# Minibinder edits against a HIT domain-containing protein

Target, HIT domain-containing protein: MADCALCTPTPQDLLWQDDFCRVVLLHDADYPAYCRVELLAHVKEMTDLPPADRARTMKVVFAVETAVREVIQPDKINLASLGNKTPHMHWHVLPRFESDRHFPNSHWGEPVRDSEVQPLSTAIRDQLQKVVAERVECALKG

Starting binder: GEDRELKERYLAEIEAALDRLDRAGAPSAARQYRRIVKRLRKSMSVDELAELVAYFERQVRRAEQQ

Modelled complex:
């Protein structure tokens, strides 16, 4: 637990957080609007959670997807939870473009093209943070 | 007001930069950014629009150097 990167995270670009989970922006070089939803507690599997917490997690994941779709306008969203290297529950919310480095393949696979990707605009990043917070808070109040 | 006039000026500069990006060989990027700007324009502050002008001018310079 003390050696888990998600239990004691390094500084990160935090889009939203409550007492249960956080939403982070990874600033990935190939996927600059790549977000993750990370549970605060070290929970290995979704089914280790009580049913209400499973539902709460997915409400946040879907709110983040909604926000990323509104702001980033991707061709597709990929949602994934693997955790083989880091068995601490987290969900990837990854905007995909037909021109991106791996499309149509998983971004964990072999790249299929060179991609000139620029860092996310600060203005767009700030708008993403605003919309993520609005959508997540609305989803959790309902 | 003055903020409204500034925003309108920055939006015009953004559109001009995106037209240049299109002509410089990046039409798909220009279309994507137009959609993003159209969605966000009413929620962006004057400062955010100014930053976006600078951001797109950098993209244009990169595209024109290729």
């Amino acid at each position: 637990m003390a050696d888990c990167a998600l239990c004691t995270p390094t500084p990160q670009d935090l889009l939203w957080q409550d007492d249960f989970c956080r939403v982070v922006l990874l600033h990935d070089a190939d996927y600059p609007a790549y977000c993750r939803v990370e549970l605060l507690a070290h929970v290995k599997e979704m089914t280790d959670l009580p049913p209400a917490d499973r539902a709460r997690t997915m409400k946040v994941v879907f709110a983040v997807e909604t926000a990323v779709r509104e702001v980033i306008q991707p061709d597709k969203i990929n949602l994934a939870s693997l955790g083989n290297k880091t068995p601490h529950m987290h969900w990837h919310v990854l905007p995909r473009f037909e021109s991106d480095r791996h499309f149509p393949n998983s971004h964990w696979g072999e790249p299929v093209r060179d991609s000139e990707v620029q860092p996310l605009s600060t203005a767009i990043r700030d708008q993403l943070q605003k919309v993520v917070a609005e959508r997540v808070e609305c989803a959790l109040k309902g | 007001g003055e903020d409204r006039e500034l925003k309108e000026r920055y939006l015009a500069e953004i559109e001009a930069a995106l037209d240049r990006l299109d002509r410089a060989g990046a039409p798909s990027a220009a279309r994507q950014y137009r959609r993003i700007v159209k969605r966000l324009r009413k929620s962006m502050s004057v400062d955010e629009l100014a930053e976006l002008v600078a951001y797109f001018e950098r993209q244009v310079r990169r595209a024109e150097q290729q």

All structures and binding outcomes here are predicted by computation, and none is measured.

1. Glu48Ser + Gln59Glu ranks worse than the starting binder, which remains the current lead. On the binder's third helix, Glu48 touches target Ala123 and hydrogen-bonds to target Gln127, while Gln59 rests on target Gln118. The mutant has no reliable bound model. Shortening residue 48 removes a negative charge near target Asp126 but may sacrifice the hydrogen bond; either edit could be responsible.

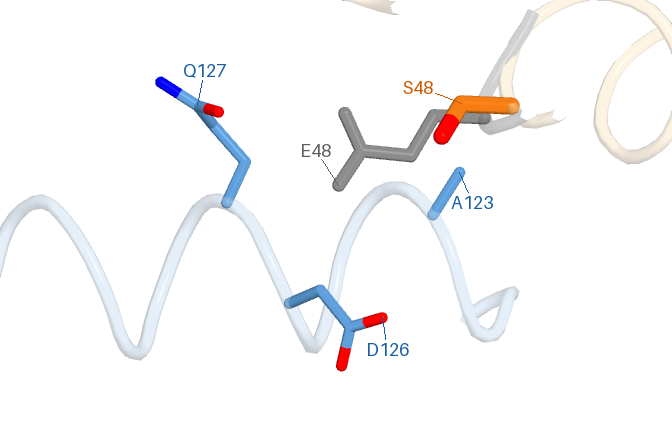
Glu48Ser near target Ala123, Asp126 and Gln127, with the old side chain gray, the new one orange and target residues blue. These views use one predicted model apiece and draw its polar contacts as dashes; the description keeps to bonds found in a majority of the models.

2. Glu5Arg + Gln32Arg also ranks worse, and its placement on the target is uncertain. Binder Glu5, in the first helix, has no lasting target contact, whereas Gln32, in the second, lies against target Phe97. Both edits make the binder more positive, but the contacts do not explain the decline.

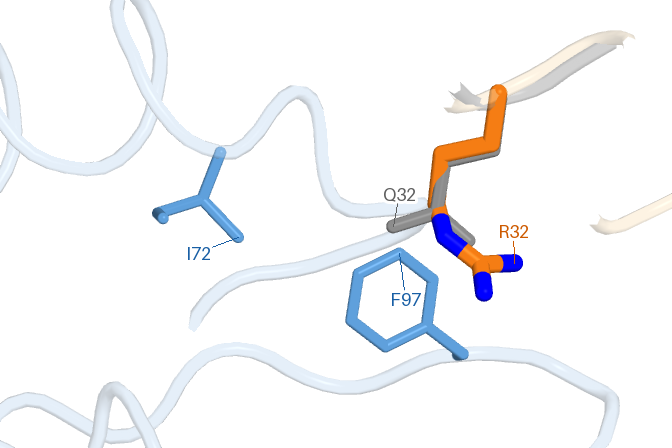
Gln32Arg beside target Ile72 and Phe97.

3. Leu52Lys ranks far worse. The leucine, on the third helix, makes a hydrophobic contact with target Ile124, and no dependable complex emerges with lysine. The likely cost is burying a charged amine against a side chain that cannot compensate for the lost water.

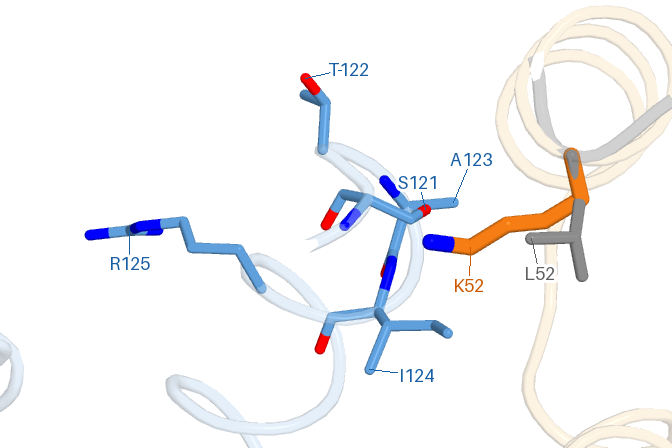
Leu52Lys overlaid on the lead's pose, with target Ser121 through Arg125.

4. With Leu40Gln + Glu51Phe, the design ranks far worse and cannot be placed with confidence. Binder Leu40, on the second helix, sits against target Val71 and Gln127, and binder Glu51 meets target Ala123. A polar amide may suit the valine poorly, or the new ring may crowd the target helix.

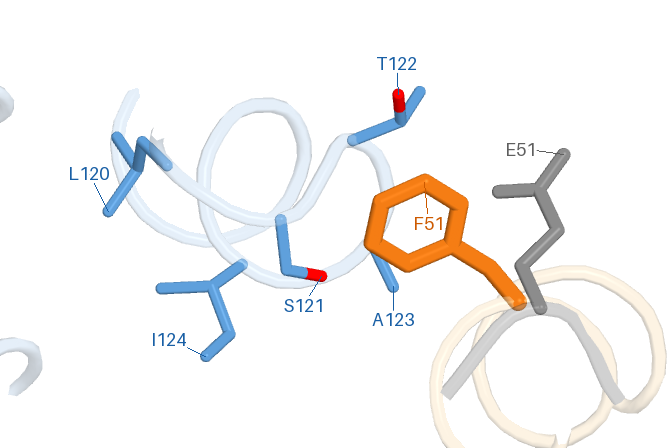
Glu51Phe superimposed on the lead's pose, near target Leu120 through Ile124.

5. Ala26Arg + Met44Phe ranks better and becomes the current lead. Both positions lie in binder loops. Arg26 forms a salt bridge with target Glu116, where alanine had no stable partner. Phe44 keeps methionine's contacts with target Ala123 and Gln127, perhaps covering them more firmly with its rigid ring. Either edit may supply the gain, which comes despite binder Ser43 losing its side-chain hydrogen bond to target Gln127.

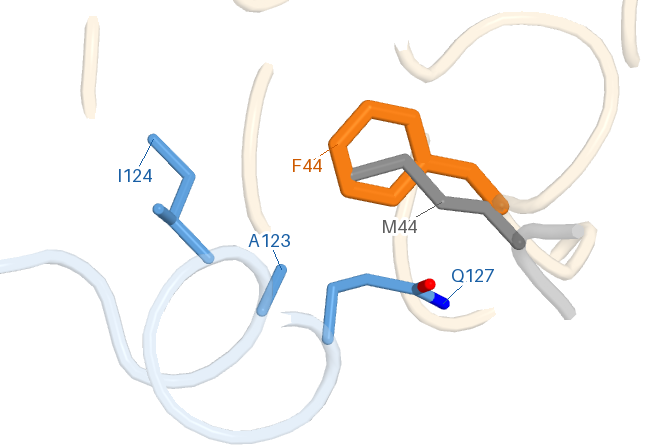
Met44Phe with target Ala123, Ile124 and Gln127.

6. Ser28Asn + Tyr55Phe ranks better, and both edits are carried forward. Early in the second helix, serine only grazes target Ser99; asparagine settles against it and hydrogen-bonds to target Glu116 through both backbone and side chain. On the third helix, Phe55 gives up tyrosine's hydrogen bond to the target Pro119 backbone but lies across target Pro119, Leu120 and Ser121. Target Glu116 also gains a backbone hydrogen bond from binder Ala29 and loses its salt bridge with binder Arg26.

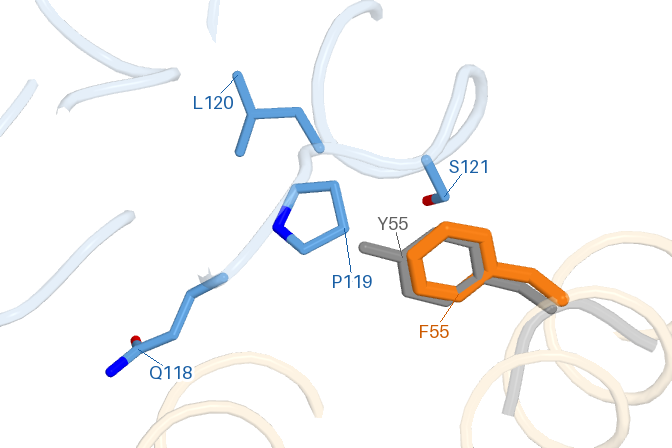
Tyr55Phe alongside target Gln118, Pro119, Leu120 and Ser121.

7. The Pro27Lys + Glu51Asn mutant ranks far worse, with no trustworthy bound arrangement. In the current lead, Pro27 brushes target Glu116 and Glu51 rests on target Thr122. Proline may help set the start of the second helix, and asparagine may be too short to replace glutamate, but the two effects cannot be separated.

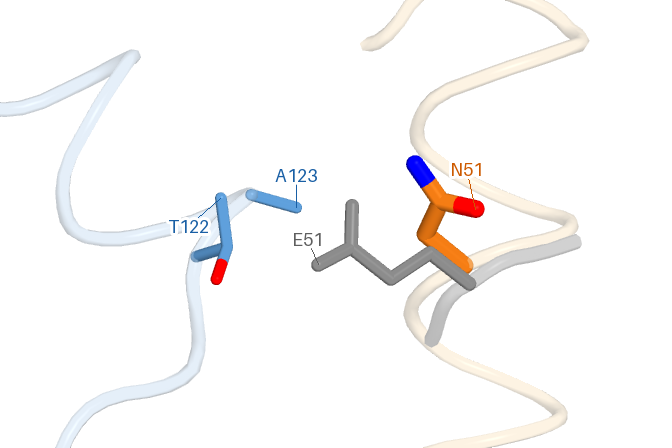
Glu51Asn next to target Thr122 and Ala123.

8. Ser43Ala ranks better and joins the current lead. At the end of the second helix, both residues hydrogen-bond to target Gln127 through their backbone, so the contacts do not account for the gain. Plausibly, alanine stabilizes the helix while shedding a hydroxyl that no longer has a target partner.

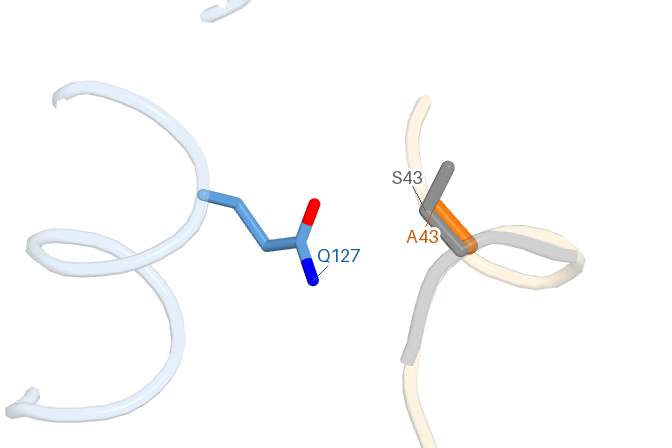
Ser43Ala beside target Gln127.

9. Phe56Tyr ranks far worse and leaves the binding mode unresolved. This third-helix phenylalanine has no persistent contact with the target, so no lost interaction explains the result. One possibility is that the added hydroxyl disturbs the binder's own packing behind the interface.

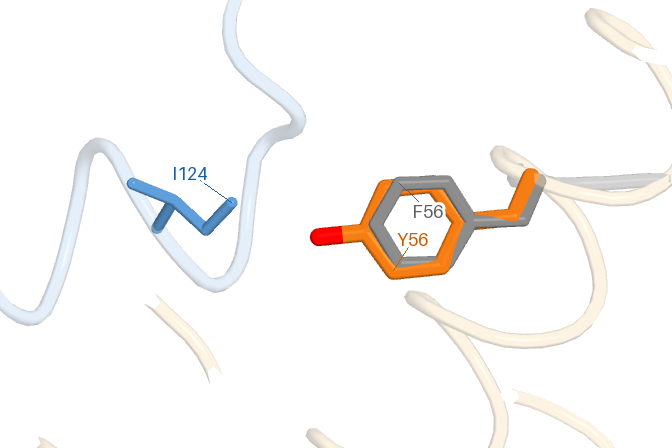
Phe56Tyr overlaid on the lead's pose, with target Ile124.

10. The reversion Phe55Tyr ranks worse. Tyrosine regains its hydrogen bond to the target Pro119 backbone but no longer packs against target Pro119 and Leu120, and binder Asn28 loses its hold on target Glu116. New contacts from binder Gln59 and Arg62 to target Gln118 do not make up the difference. This single edit supports phenylalanine, probably because a close-lying ring seats the binder better along the target loop.

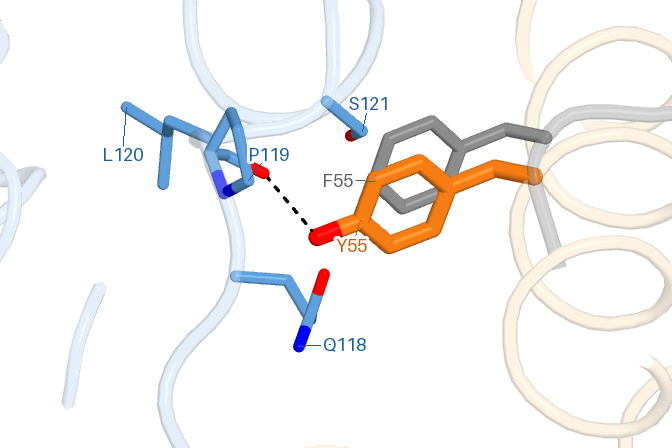
Phe55Tyr against target Gln118 through Ser121.

11. Ile36Tyr + Glu51Phe ranks far worse, yielding no credible complex. Ile36, in the middle of the binder's second helix, contacts target Ile72 and Ile124, where tyrosine may be too bulky. Binder Glu51 touches target Thr122 and hydrogen-bonds to the target Ala123 backbone, a bond that a phenyl ring cannot make. Glu51Phe also appears in mutant 4, but neither mutant isolates it.

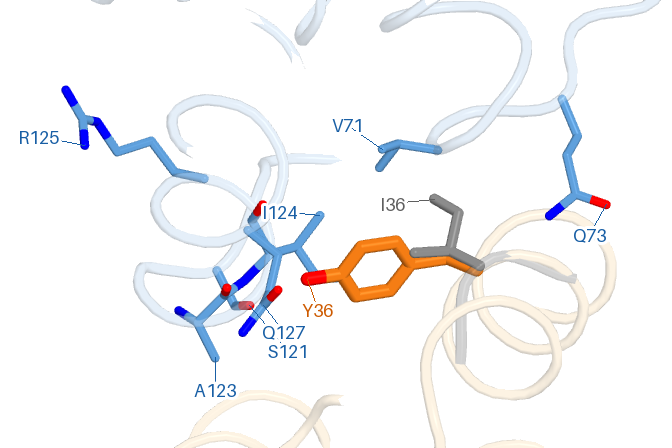
Ile36Tyr placed on the lead's pose, among target residues including Val71, Gln73, Ile124 and Gln127.

12. Gln32Arg + Glu48Gln ranks better and takes over as the current lead. Arg32 repeats glutamine's contacts, lying against target Phe97 and Gln118 and hydrogen-bonding to target Ser99 and Gln118. Binder Gln48 keeps the contact with target Ala123 and the hydrogen bond to target Gln127, without a negative charge beside target Asp126. Relieving that repulsion while keeping the reach that serine lacks is a plausible explanation, though the edits come together.

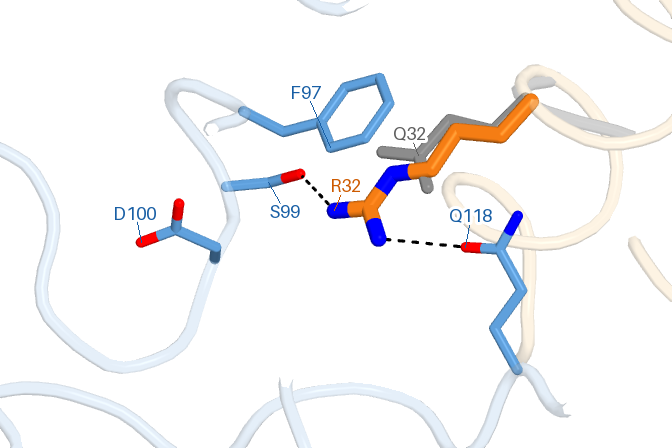
Gln32Arg with target Phe97, Ser99, Asp100 and Gln118.

13. Arg35Lys + Arg39Ala + Arg62Glu ranks better, and all three edits are kept. On the second helix, Lys35 leans on target Gln73 in place of a backbone hydrogen bond to it. Ala39 still touches that glutamine but drops arginine's contacts with target Glu70. Binder position 62 has no steady partner before or after. Binder Leu40 gains contact with target Val71, and binder Glu51 a hydrogen bond to target Thr122, suggesting that the helices settle more snugly.

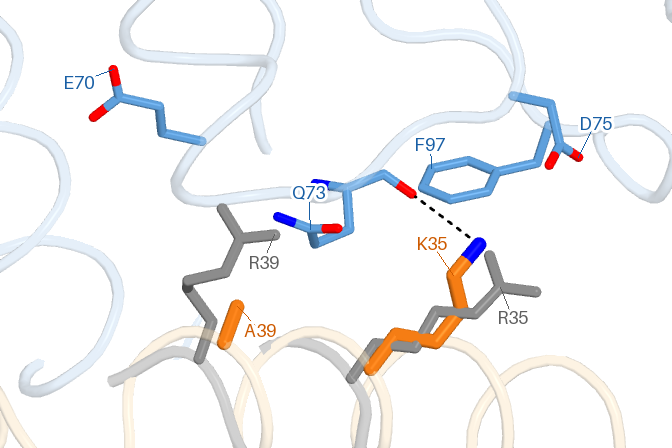
Arg35Lys and Arg39Ala near target Glu70, Gln73, Asp75 and Phe97.

14. Phe44Arg ranks far worse than the current lead. The binder's ring covers target Ala123, Ile124 and Gln127, and with arginine the model finds no convincing placement. Methionine and phenylalanine both fit here, so this patch probably needs a nonpolar partner.

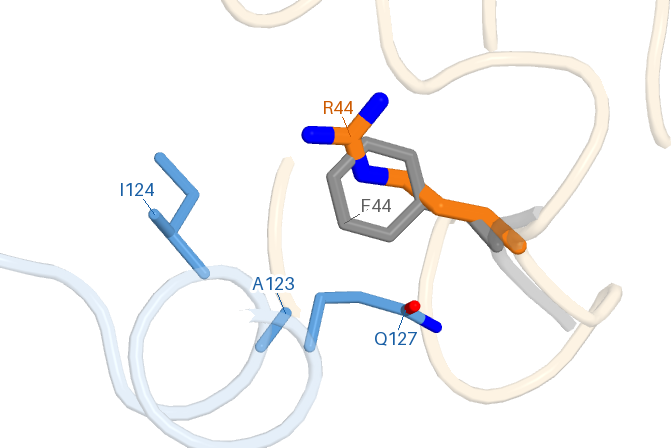
Phe44Arg superimposed on the lead's pose, by target Ala123, Ile124 and Gln127.

15. With Asn28Ser + Phe55Thr, the binder ranks far worse. Ser28 loses the hydrogen bonds to target Glu116 and scarcely reaches target Ser99. Thr55 only skims target Ser121, where the ring spanned target Pro119 to Ser121. Binder Arg26 and Ala29 lose their hydrogen bonds to the same loop, so the smaller side chains seem to loosen this whole edge of the interface.

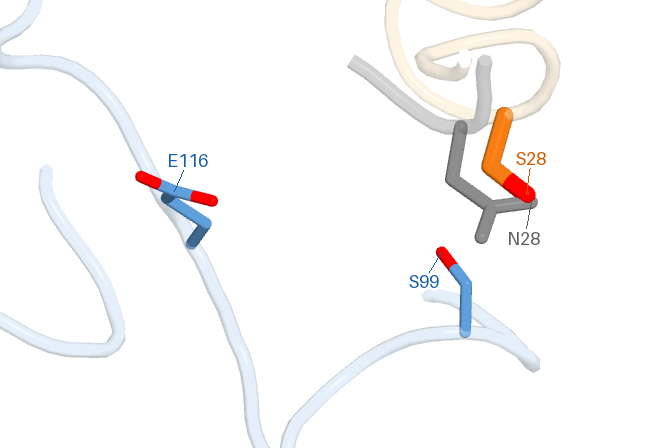
Asn28Ser beside target Ser99 and Glu116.

16. Arg32Gln ranks about the same, so the current lead keeps arginine. Either side chain rests on target Phe97 and Gln118 and hydrogen-bonds to target Ser99 and Gln118. The positive charge appears unnecessary, which points to Glu48Gln as the likelier source of the gain in mutant 12.

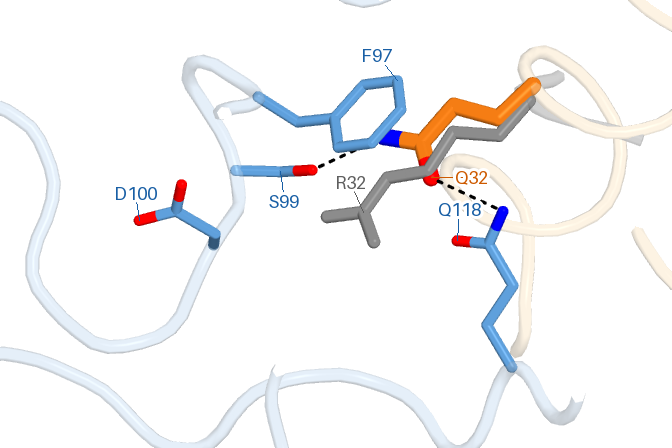
Arg32Gln among target Phe97, Ser99, Asp100 and Gln118.

17. Leu40Glu ranks far worse and has no well-defined bound position. Leucine contacts target Val71 and Gln127; glutamate would put a carboxylate against the valine and near target Glu70. Since neutral glutamine also features in a large decline in mutant 4, lost hydrophobic contact is the simplest shared explanation.

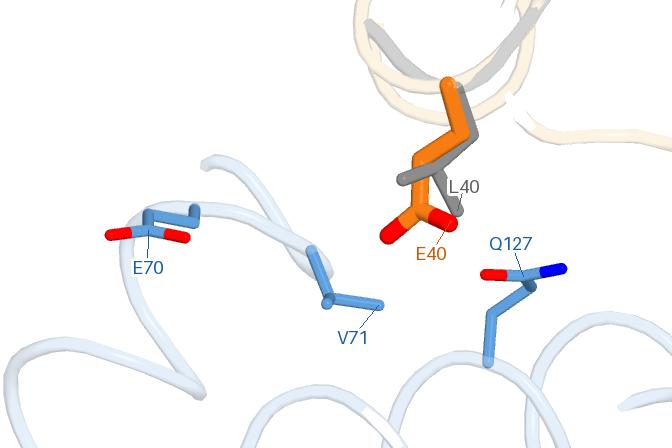
Leu40Glu overlaid on the lead's pose, with target Glu70, Val71 and Gln127.

18. The Gly25Ile + Tyr33Phe mutant ranks far worse. On the second helix, Phe33 still touches target Gln118 but lacks the hydroxyl that bonds to the target Pro119 backbone. Binder loop position 25 makes only glancing contact either way, though isoleucine may restrict a turn that glycine allows. Binder Arg26 trades its hydrogen bond to the target Val117 backbone for a salt bridge with target Glu116, and binder Asn28 loses its backbone bond to that glutamate. Either edit could drive the decline.

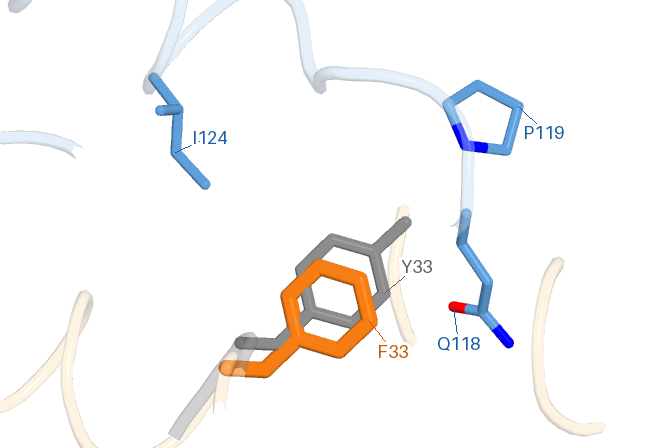
Tyr33Phe near target Gln118, Pro119 and Ile124.

19. Arg32Thr + Ala39Lys ranks roughly level with the current lead and is not carried forward. Thr32 stays against target Phe97 and Gln118 without arginine's hydrogen bonds. Lys39 only brushes target Glu70 and Gln73, whereas alanine rests on the latter. Both binder positions appear tolerant, unless the edits offset each other.

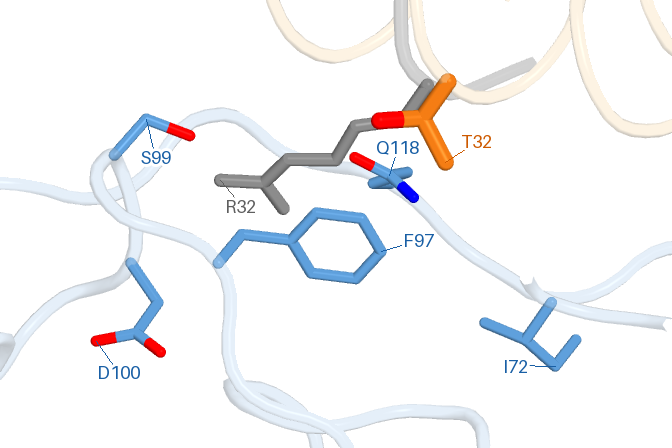
Arg32Thr with target Ile72, Phe97, Ser99, Asp100 and Gln118.

The best design overall is mutant 13, which ranks far better than the start and has a confidently predicted interface. It carries Ala26Arg + Ser28Asn + Gln32Arg + Arg35Lys + Arg39Ala + Ser43Ala + Met44Phe + Glu48Gln + Tyr55Phe + Arg62Glu.

Final binder: GEDRELKERYLAEIEAALDRLDRAGRPNAARRYRKIVKALRKAFSVDQLAELVAFFERQVREAEQQ

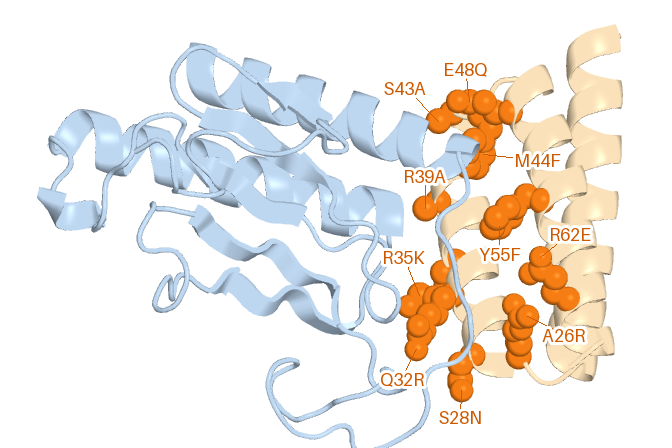
The whole final complex, with the target pale blue, the binder pale orange and side chains that differ from the start as orange spheres.

Against this target, the predictions favor a hydrophobic center, with binder Ile36, Leu40, Phe44 and Leu52 covering target Val71, Ile72, Ala123 and Ile124. Along the target loop from Glu116 to Ser121, they favor phenylalanine at binder position 55. Hydrogen bonds to that loop from binder Arg26, Asn28 and Tyr33 also appear useful, although the evidence comes from paired edits.

At the rim, the preferred design has a neutral amide at binder position 48, near target Asp126 and Gln127, alanine at binder position 43, and binder Glu51 bonding to target Thr122 and Ala123. Binder positions 32 and 39 accept several side chains. The predictions argue against charge at binder positions 40, 44 and 52, and against an added ring hydroxyl at 55 or 56. Less certainly, they also discourage extra bulk at 36 and replacing the binder's Gly25, Pro27 or Glu51.